The target was a heavy-metal-associated domain-containing protein from Bacteriovoracaceae, perhaps one domain of it. Domains of this family typically bind metal ions through a pair of cysteines. The binder was an antibody Fv, its heavy chain written HC and its light chain LC, with residues numbered sequentially along each chain. Structures and outcomes alike were computed, and nothing here was measured.

Target sequence: MNKMVLVLSLIFSQSIFAAGKIDITVKGMVCSFCSQGITKKFKEEGVKDVKVDLTNHLVSLELADNQKLDNARIETILKDSGYGVEKIEIK

Starting design: VH: QVQLQESGPGLVKPSETLSLTCTVSGYSISSGEIWGWIRQPPGKGLEWIGSILNEDVTFYNPSLKTRVTISVDTSKNQFSLKLSSVTAADTAVYYCARYGLGSEGDPDDHGNAFDIWGQGTMVTVSS VL: QSALTQPPSASGSPGQSVTISCTGTSSDIGGNNFVSWYQQHPGKAPKLMIYEVSKRASGVPDRFSGSKSGNTASLTVSGLQAEDEADYYCSSIDSSDVYVFGGGTKLTVL

Backbone model:
Amino acid sequence: MNKMVLVLSLIFSQSIFAAGKIDITVKGMVCSFCSQGITKKFKEEGVKDVKVDLTNHLVSLELADNQKLDNARIETILKDSGYGVEKIEIK
Amino acid sequence: QVQLQESGPGLVKPSETLSLTCTVSGYSISSGEIWGWIRQPPGKGLEWIGSILNEDVTFYNPSLKTRVTISVDTSKNQFSLKLSSVTAADTAVYYCARYGLGSEGDPDDHGNAFDIWGQGTMVTVSS
Amino acid sequence: QSALTQPPSASGSPGQSVTISCTGTSSDIGGNNFVSWYQQHPGKAPKLMIYEVSKRASGVPDRFSGSKSGNTASLTVSGLQAEDEADYYCSSIDSSDVYVFGGGTKLTVL
Repeated sequence: MNKMVLVLSLIFSQSIFAAGKIDITVKGMVCSFCSQGITKKFKEEGVKDVKVDLTNHLVSLELADNQKLDNARIETILKDSGYGVEKIEIK
Repeated sequence: QVQLQESGPGLVKPSETLSLTCTVSGYSISSGEIWGWIRQPPGKGLEWIGSILNEDVTFYNPSLKTRVTISVDTSKNQFSLKLSSVTAADTAVYYCARYGLGSEGDPDDHGNAFDIWGQGTMVTVSS
Repeated sequence: QSALTQPPSASGSPGQSVTISCTGTSSDIGGNNFVSWYQQHPGKAPKLMIYEVSKRASGVPDRFSGSKSGNTASLTVSGLQAEDEADYYCSSIDSSDVYVFGGGTKLTVL
């Protein structure tokens, strides 16, 4: 009698799953000349690819295989480049 | 220490092409910074001409864009300016400069500004 | 005709403070944090003093400070010294990838 099945605790393990792509909505990114620092700093961090969408204020990262890049590090990189972070979305 | 040095003819005839070279020493031109040309007519202010990241990525002042070419030669650690069809209005001191993008761990790489300048070279356009 | 408006001159006595304004638009000063200030002594190349609105370049004394509010950036030089007598240029990048300078301010130390 009385063992409830605990299903939901295993779902939290999926959030550790390394996403290959991260989307960042950036504040203050209005020109391609001034966004070059973002590209440089994320390349120095070892990401595979960086795409900048000035219209949507969006930086899209493609992580390298087995690369981990947490939100605190992303915020530090952008803050040190003179930008704010509005949102980080792991894909 | 990083140093930038402009070189080229100090006198150019009207309608000809102004051609300058900036030699970078103490730093690799292909390290991912942006390299720029700025000019200053005698007694006047600074005017940005254009900048180059690499052979595929250049930025030009729209007022000069039809007459300006900036290029890089990584084998010589140099970048260059060509300004065609010059007039007396192009008489100025011409500076080359590094536009720093800010590298983490390098406090001398000042982000998002022209942080290292050459001494400048005077170019006179005279008929 | 510079894209950024500075007063053509400013002055102060030794030991005083002076503030130089730089007014642009929401497309440049108001649109990003890439405001810089350059000092130029006669016959010399410009020298970076302030970058990213308020950060001092290496070797620049802390009596130089920068700020912005809305579309106006400001350079404040406190504790004025004779060697501060120079031309000062602000700069920004606009939303069209154009690097723009102010018209310059001649600072005189009385």

The starting design sat over the target segment from C31 to K40, with contacts reaching E44, R73 and the G82–Y83 loop. Target F33 was packed by HC I34, W48, F59 and Y99 and by LC I93, D97 and Y99. On the HC side, E33 and D109 formed salt bridges with target K40, E104 formed one with R73, L101 packed on Q36, G37 and K40, and S103 hydrogen-bonded to K40 and E44. On the LC side, F34 packed on C34 and Y83, N33 hydrogen-bonded to the backbone of G82, and D97 bonded to S32 and to the backbone of S32 and F33.

### Step 1: HC G102→Q and S103→I

These two CDR-H3 substitutions together weakened the modelled interaction, and the starting design remained the running best. G102 had only grazed target K40 and K41, while S103 had hydrogen-bonded to K40 and E44. The variant gave no reliable pose, so its new contacts cannot be read. Isoleucine's side chain cannot hydrogen-bond, which may have cost the link to K40 and E44.

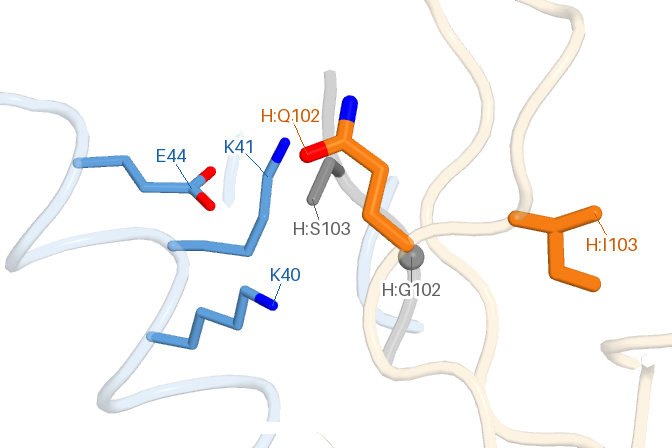
HC G102→Q and S103→I near target K40, K41 and E44, with old side chains gray, new ones orange and target residues blue. Dashes in these pictures mark polar contacts in a single prediction; the text follows the consensus of the predictions, so the two can differ.

### Step 2: LC Y99→F

This single CDR-L3 substitution made the modelled interaction weaker, and it was not kept. Y99 had packed on target F33. Phenylalanine keeps the aromatic ring and loses only the hydroxyl, yet the model no longer settled on a dependable pose. The recorded contact does not explain why.

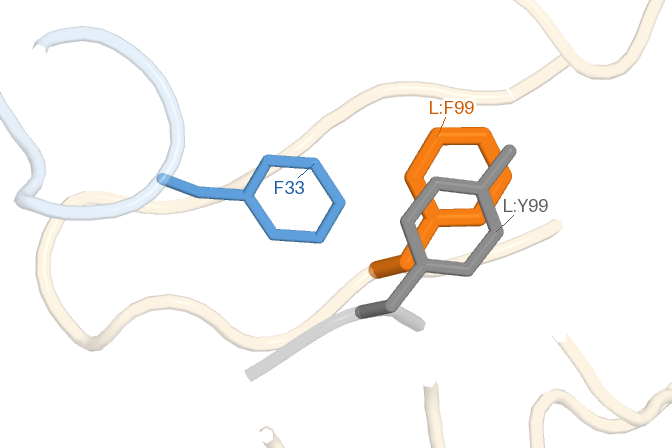
LC Y99→F beside target F33.

### Step 3: HC F59→Y and E104→S, LC D94→S

With these three substitutions, in CDR-H2, CDR-H3 and CDR-L3, the modelled interface improved, and all three were carried forward. F59 had only packed on target F33. Y59 packed on S32 and F33 and hydrogen-bonded to S32, Q36 and the backbone of F33, probably because tyrosine adds a hydroxyl to the ring. There were costs: the E104 salt bridge with R73 disappeared, leaving S104 just brushing E44, and LC N33 and D97 lost their bonds to the G82 backbone and to S32. LC residue 94 stayed at the margin of C31. The gain belongs to the set, since no substitution was tested alone.

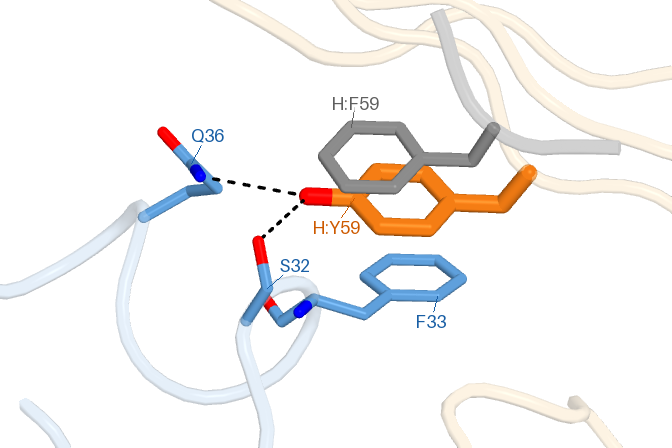
HC F59→Y beside target S32, F33 and Q36.

### Step 4: HC D109→W

The modelled interaction became stronger with this lone CDR-H3 substitution, and W109 joined the running best. Neither residue held a steady target contact here; the starting design's salt bridge from D109 to K40 was already gone. The new contacts appeared at neighbouring S104, which now packed on target K41, hydrogen-bonded to E45 and made a backbone hydrogen bond to R73. The effect was therefore presumably indirect, through the loop, though the contacts do not show how.

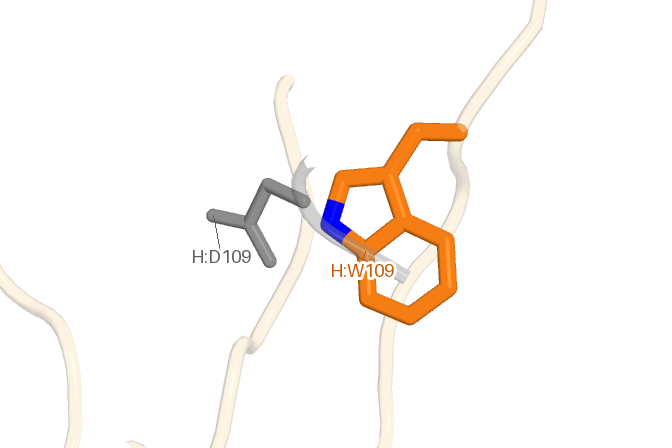
HC D109→W, with the old binder laid onto the new pose and no target residue close enough to draw.

### Step 5: HC S51→G

Removing this CDR-H2 side chain caused a sharp deterioration of the modelled interface, and S51 was retained. S51 had packed on target F33; G51 held no steady contact, plausibly because glycine has no side chain to offer. S104 also lost its side-chain hydrogen bonds to E44 and E45 and its backbone bond to R73.

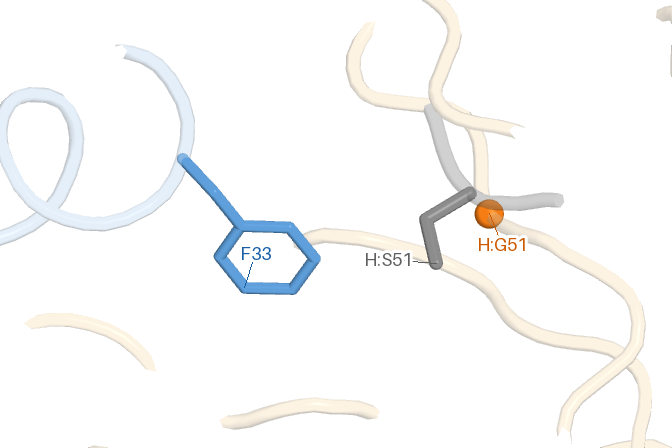
HC S51→G beside target F33.

### Step 6: HC Y59→F and LC S95→D

The modelled interaction grew much weaker with this CDR-H2 and CDR-L3 pair, and the running best stood. F59 still packed on target S32 and F33 but made none of tyrosine's hydrogen bonds, as expected without the hydroxyl. D95 gained packing on V30, where S95 had only grazed V30 and C31. Elsewhere, S51 lost F33, and S104 lost bonds to E44 and R73. The two substitutions cannot be separated.

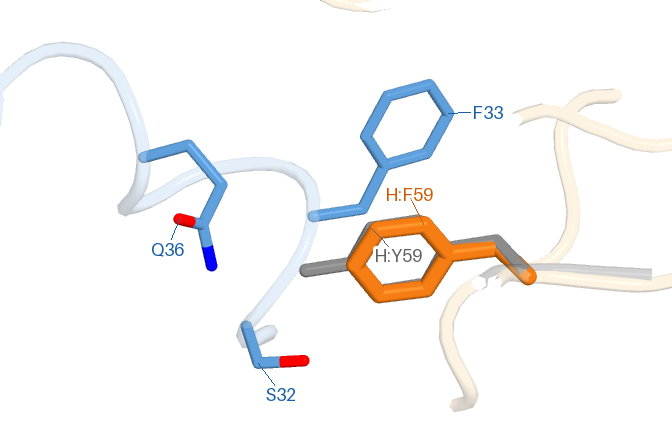
HC Y59→F beside target S32, F33 and Q36.

### Step 7: HC Y59→T and G102→P, LC I93→L

Together these substitutions left the modelled interface far poorer, and none was adopted. T59 merely grazed target F33, probably because threonine is smaller and has no aromatic ring. P102 packed on K41 but lost the backbone hydrogen bond G102 had made to K40. L93 kept F33 and exchanged C34 for C31. HC G32 and L53 gained backbone bonds to Q36, and L53 packed on S32, but S104 lost its contacts with K41, E45 and R73.

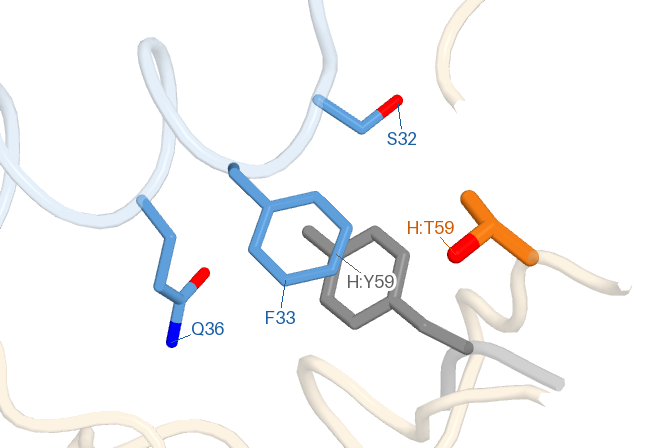
HC Y59→T beside target S32, F33 and Q36.

### Step 8: HC S51→V

This single CDR-H2 substitution greatly weakened the modelled interaction, so serine stayed. V51 still packed on target F33, which shows that this contact alone was not enough. Valine is bulkier than serine and may have disturbed its surroundings: Y59 lost its bonds to Q36 and the F33 backbone, and S104 lost its packing on K41. A new bond from LC D97 to S32 did not compensate.

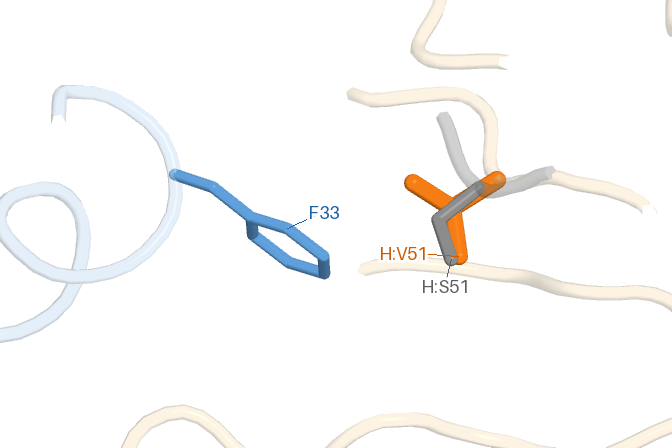
HC S51→V beside target F33.

### Step 9: HC L53→F

A large deterioration of the modelled interface followed this CDR-H2 substitution, and L53 was kept. F53 packed on target Q36, which leucine had barely met, and LC I93 gained C31. However, Y59 lost its bond to the F33 backbone, and S104 lost K41 and E45. The larger aromatic side chain may have won its own contact at its neighbours' expense.

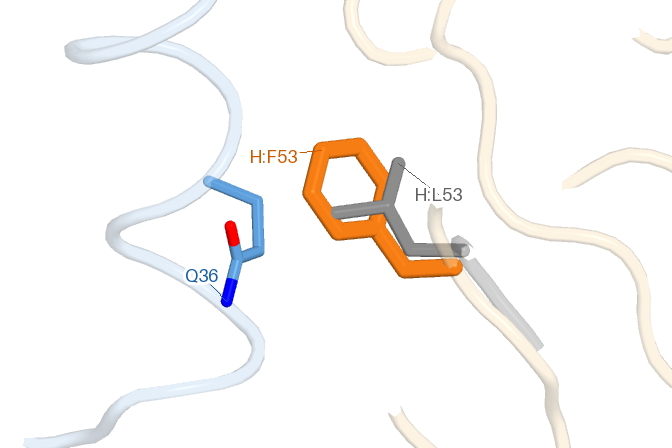
HC L53→F beside target Q36.

### Step 10: HC G32→L and Y59→W, LC I93→L

The modelled interaction was far weaker with this trio, and the running best was unchanged. In CDR-H1, L32 packed on target K40 and K43, where G32 had only grazed K40. W59 packed on S32, F33 and Q36 and kept a hydrogen bond to S32, but lost those to Q36 and the F33 backbone; its larger ring system seems to have replaced tyrosine's packing better than its bonding. L93 matched I93's contacts, and D97 gained a bond to S32. S104 lost K41 and its bonds to E44.

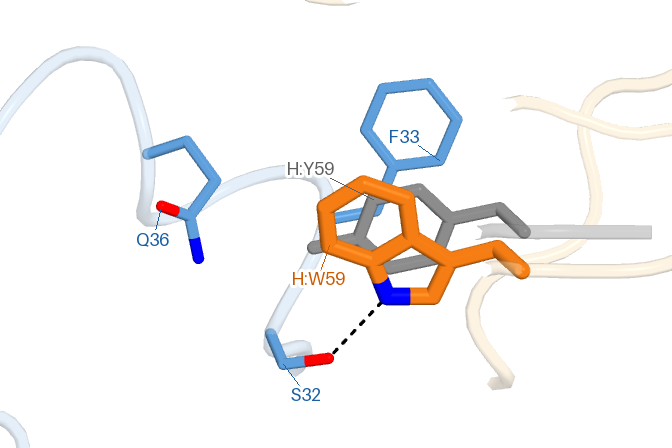
HC Y59→W beside target S32, F33 and Q36.

### Step 11: LC F34→W and I93→F

These two LC substitutions, in CDR-L1 and CDR-L3, sharply worsened the modelled interface and were dropped. W34 kept target C34 and Y83 but lost G82; F93 kept F33 and exchanged C34 for C31. LC S96 and HC S31 gained backbone hydrogen bonds to S32 and K40, respectively. Across the interface, HC Y59 lost all its hydrogen bonds, perhaps because the bulkier LC side chains shifted the binder.

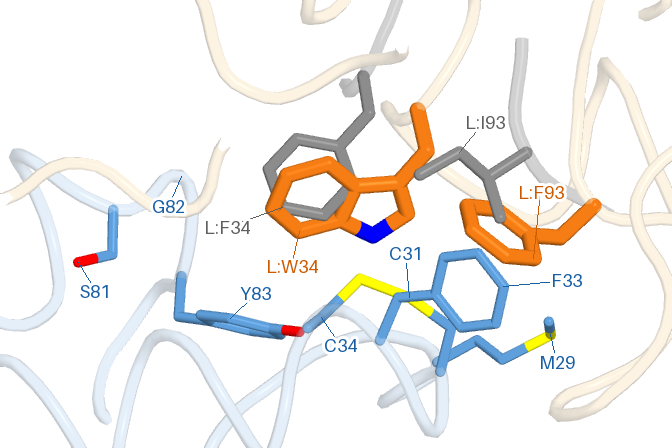
LC F34→W and I93→F near target M29, C31, F33, C34, S81, G82 and Y83.

### Step 12: HC Y59→F and S104→K

The modelled interaction became much weaker with this pair, and neither was retained. F59 again packed on target S32 and F33 without hydrogen bonds, consistent with the missing hydroxyl. S104 had packed on K41 and bonded to E44, E45 and R73; K104 kept only a backbone bond to E44 and formed no salt bridge with the nearby acids. HC H110 also lost its contacts with K41 and D80.

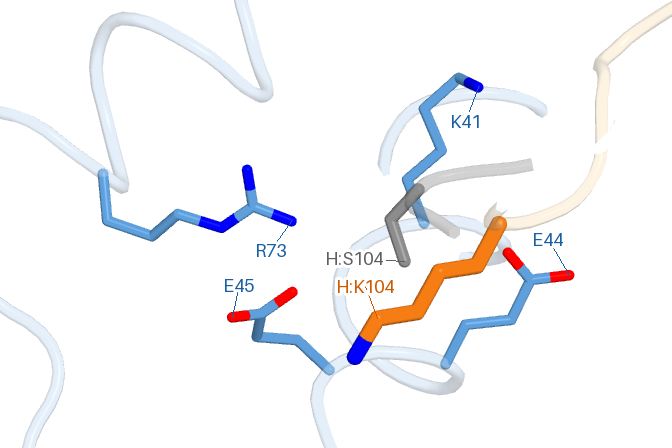
HC S104→K near target K41, E44, E45 and R73.

### Step 13: HC S31→Y and Y59→T, LC S95→R

The modelled interface deteriorated greatly with these three substitutions, and the running best held. Y31 grazed target K40 no better than S31 had. T59 barely reached F33, in keeping with its small, non-aromatic side chain. R95 gained packing on V30, L53 packed on S32 and F33, and N54 bonded to Q36, but S104 lost K41 and its bonds to E44.

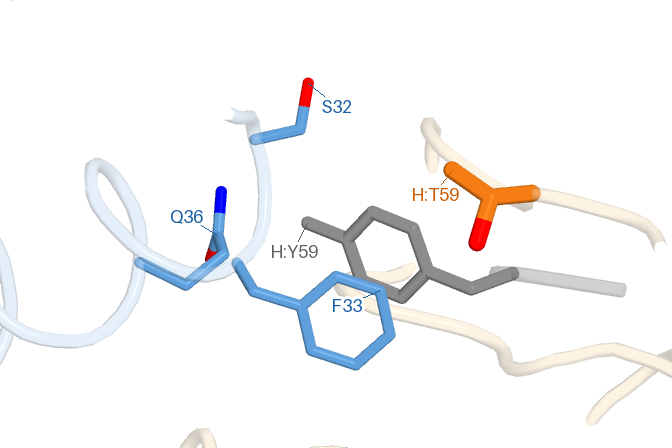
HC Y59→T beside target S32, F33 and Q36.

### Step 14: HC G32→W and LC D97→L

This pair made the modelled interaction far weaker, and both original residues stayed. The binder settled in a different pose, with W32 on target K27, G84, V85 and E86 and L97 on M29, C31 and C34. D97 had packed on C31, S32 and F33 and hydrogen-bonded to the backbone of S32 and F33. Leucine's side chain cannot make such bonds, which may have helped to release the original pose.

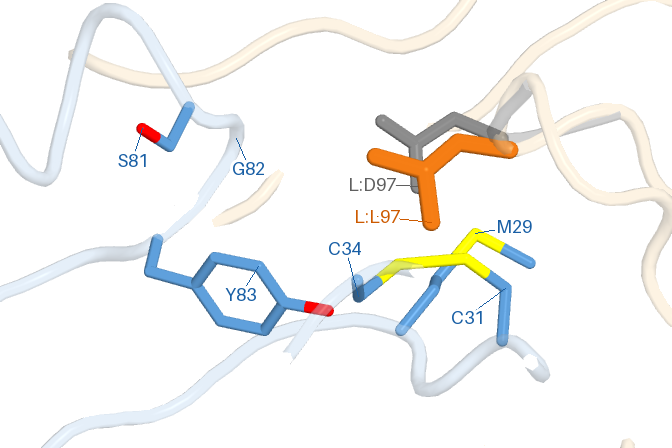
LC D97→L near target M29, C31, C34, S81, G82 and Y83, with the old binder laid onto the new pose.

### Step 15: HC D108→E and LC E52→G

The modelled interface improved with these CDR-H3 and CDR-L2 substitutions, and both entered the running best. Residue 108 had no steady target contact in either form. E52 had grazed D80 and G82, and G52 touched nothing steadily; removing a negative charge near acidic D80 may have helped. LC K55 now hydrogen-bonded to the D80 backbone, N33 packed on G82, and HC S104 packed on I77. The contributions were not isolated.

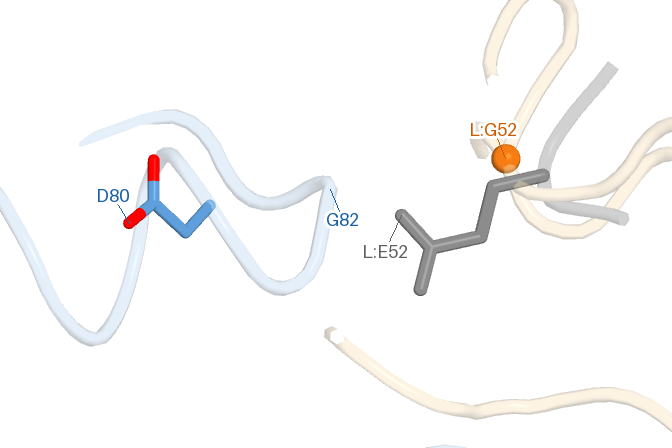
LC E52→G near target D80 and G82.

### Step 16: HC G102→S and H110→Y, LC F34→Y

This trio brought a steep loss in the modelled interaction and was discarded. G102 and H110 had made backbone hydrogen bonds to target K40 and K41, H110 had packed on D80, and F34 had packed on C34 and Y83. No trustworthy pose emerged, so the replacements' contacts are unknown and the cause cannot be assigned.

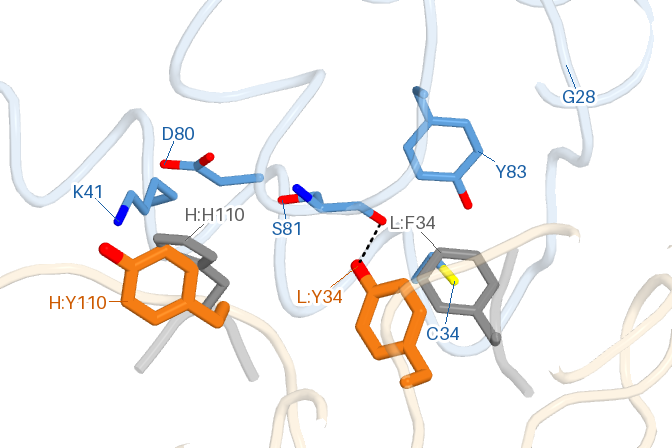
LC F34→Y and HC H110→Y near target G28, C34, K41, D80, S81 and Y83.

### Step 17: HC Y99→E

On its own, this CDR-H3 substitution greatly weakened the modelled interaction, and Y99 was kept. Y99 had packed on target F33. Glutamate offers a charge in place of an aromatic ring, a likely poor match for phenylalanine, and the model lost its confident pose.

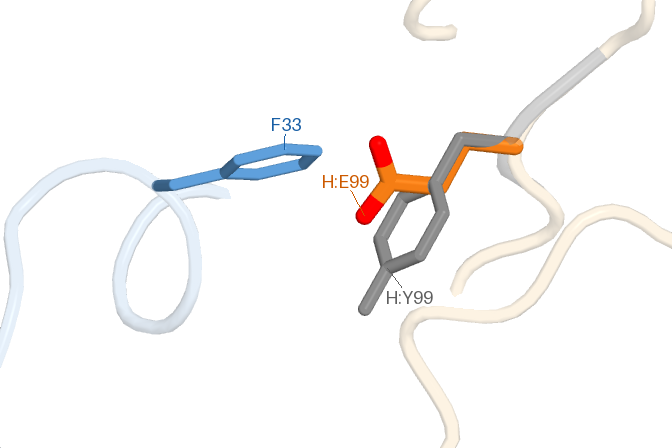
HC Y99→E beside target F33, with the variant laid onto the earlier design's pose.

### Step 18: HC E33→Y, L53→Q and S104→L

The modelled interface became far worse with these substitutions, and none was taken up. E33 had formed a salt bridge with target K40, L53 had packed on Q36, and S104 had bonded to E44, E45 and R73 while packing on K41, E45 and I77. Tyrosine lacks glutamate's negative charge, so the salt bridge could not persist. The pose was too uncertain to show what replaced these contacts.

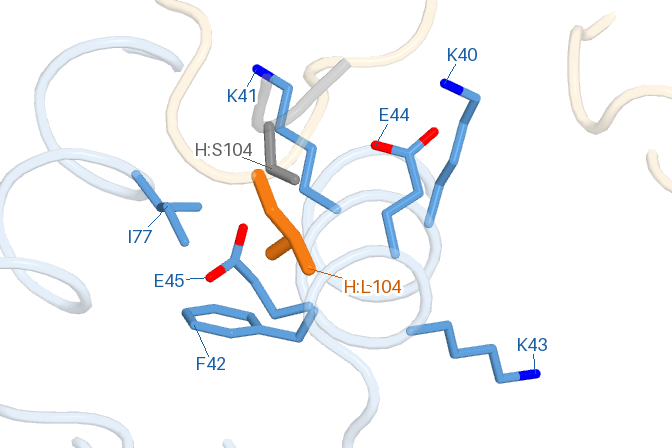
HC S104→L near target K40, K41, F42, K43, E44, E45 and I77, with the variant laid onto the earlier design's pose.

### The overall best and what the target favors

The design from step 15 was the overall best, with a modelled interaction far stronger than the starting design's. It carried HC F59→Y, E104→S, D108→E and D109→W, and LC E52→G and D94→S.

Final design: VH: QVQLQESGPGLVKPSETLSLTCTVSGYSISSGEIWGWIRQPPGKGLEWIGSILNEDVTYYNPSLKTRVTISVDTSKNQFSLKLSSVTAADTAVYYCARYGLGSSGDPEWHGNAFDIWGQGTMVTVSS VL: QSALTQPPSASGSPGQSVTISCTGTSSDIGGNNFVSWYQQHPGKAPKLMIYGVSKRASGVPDRFSGSKSGNTASLTVSGLQAEDEADYYCSSISSSDVYVFGGGTKLTVL

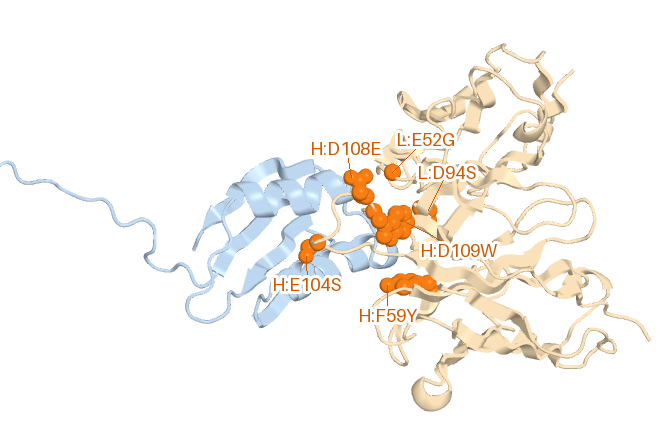
The whole final complex, with the target pale blue, the binder pale orange and the side chains that differ from the start as orange spheres.

The predictions favored a binder that enclosed target F33 and bonded to the polar groups around it. The clearest evidence came from single substitutions. HC Y99 and LC Y99 should stay tyrosine: glutamate failed at the first, and even phenylalanine at the second. HC 51 favored small, polar serine over both glycine and valine, and HC 53 favored leucine over phenylalanine.

At HC 59, tyrosine was favored because it combined packing with hydrogen bonds to S32, Q36 and the F33 backbone. Phenylalanine, threonine and tryptophan all lost some or all of those bonds, though always alongside other substitutions. Serine at HC 104 suited the mixed surroundings of K41, E44, E45, R73 and I77 better than lysine or leucine, again with the evidence shared.

More tentatively, the predictions favored keeping an acid at HC 33 for K40, glycine at HC 32 and 102, phenylalanine at LC 34, isoleucine at LC 93 and aspartate at LC 97. Tryptophan at HC 109 helped without touching the target, so residues behind the interface also deserve attention. Above all, a new contact was no guarantee of a better interface: bulk added at HC 51 or 53 kept or gained packing while costing the hydrogen bonds around it.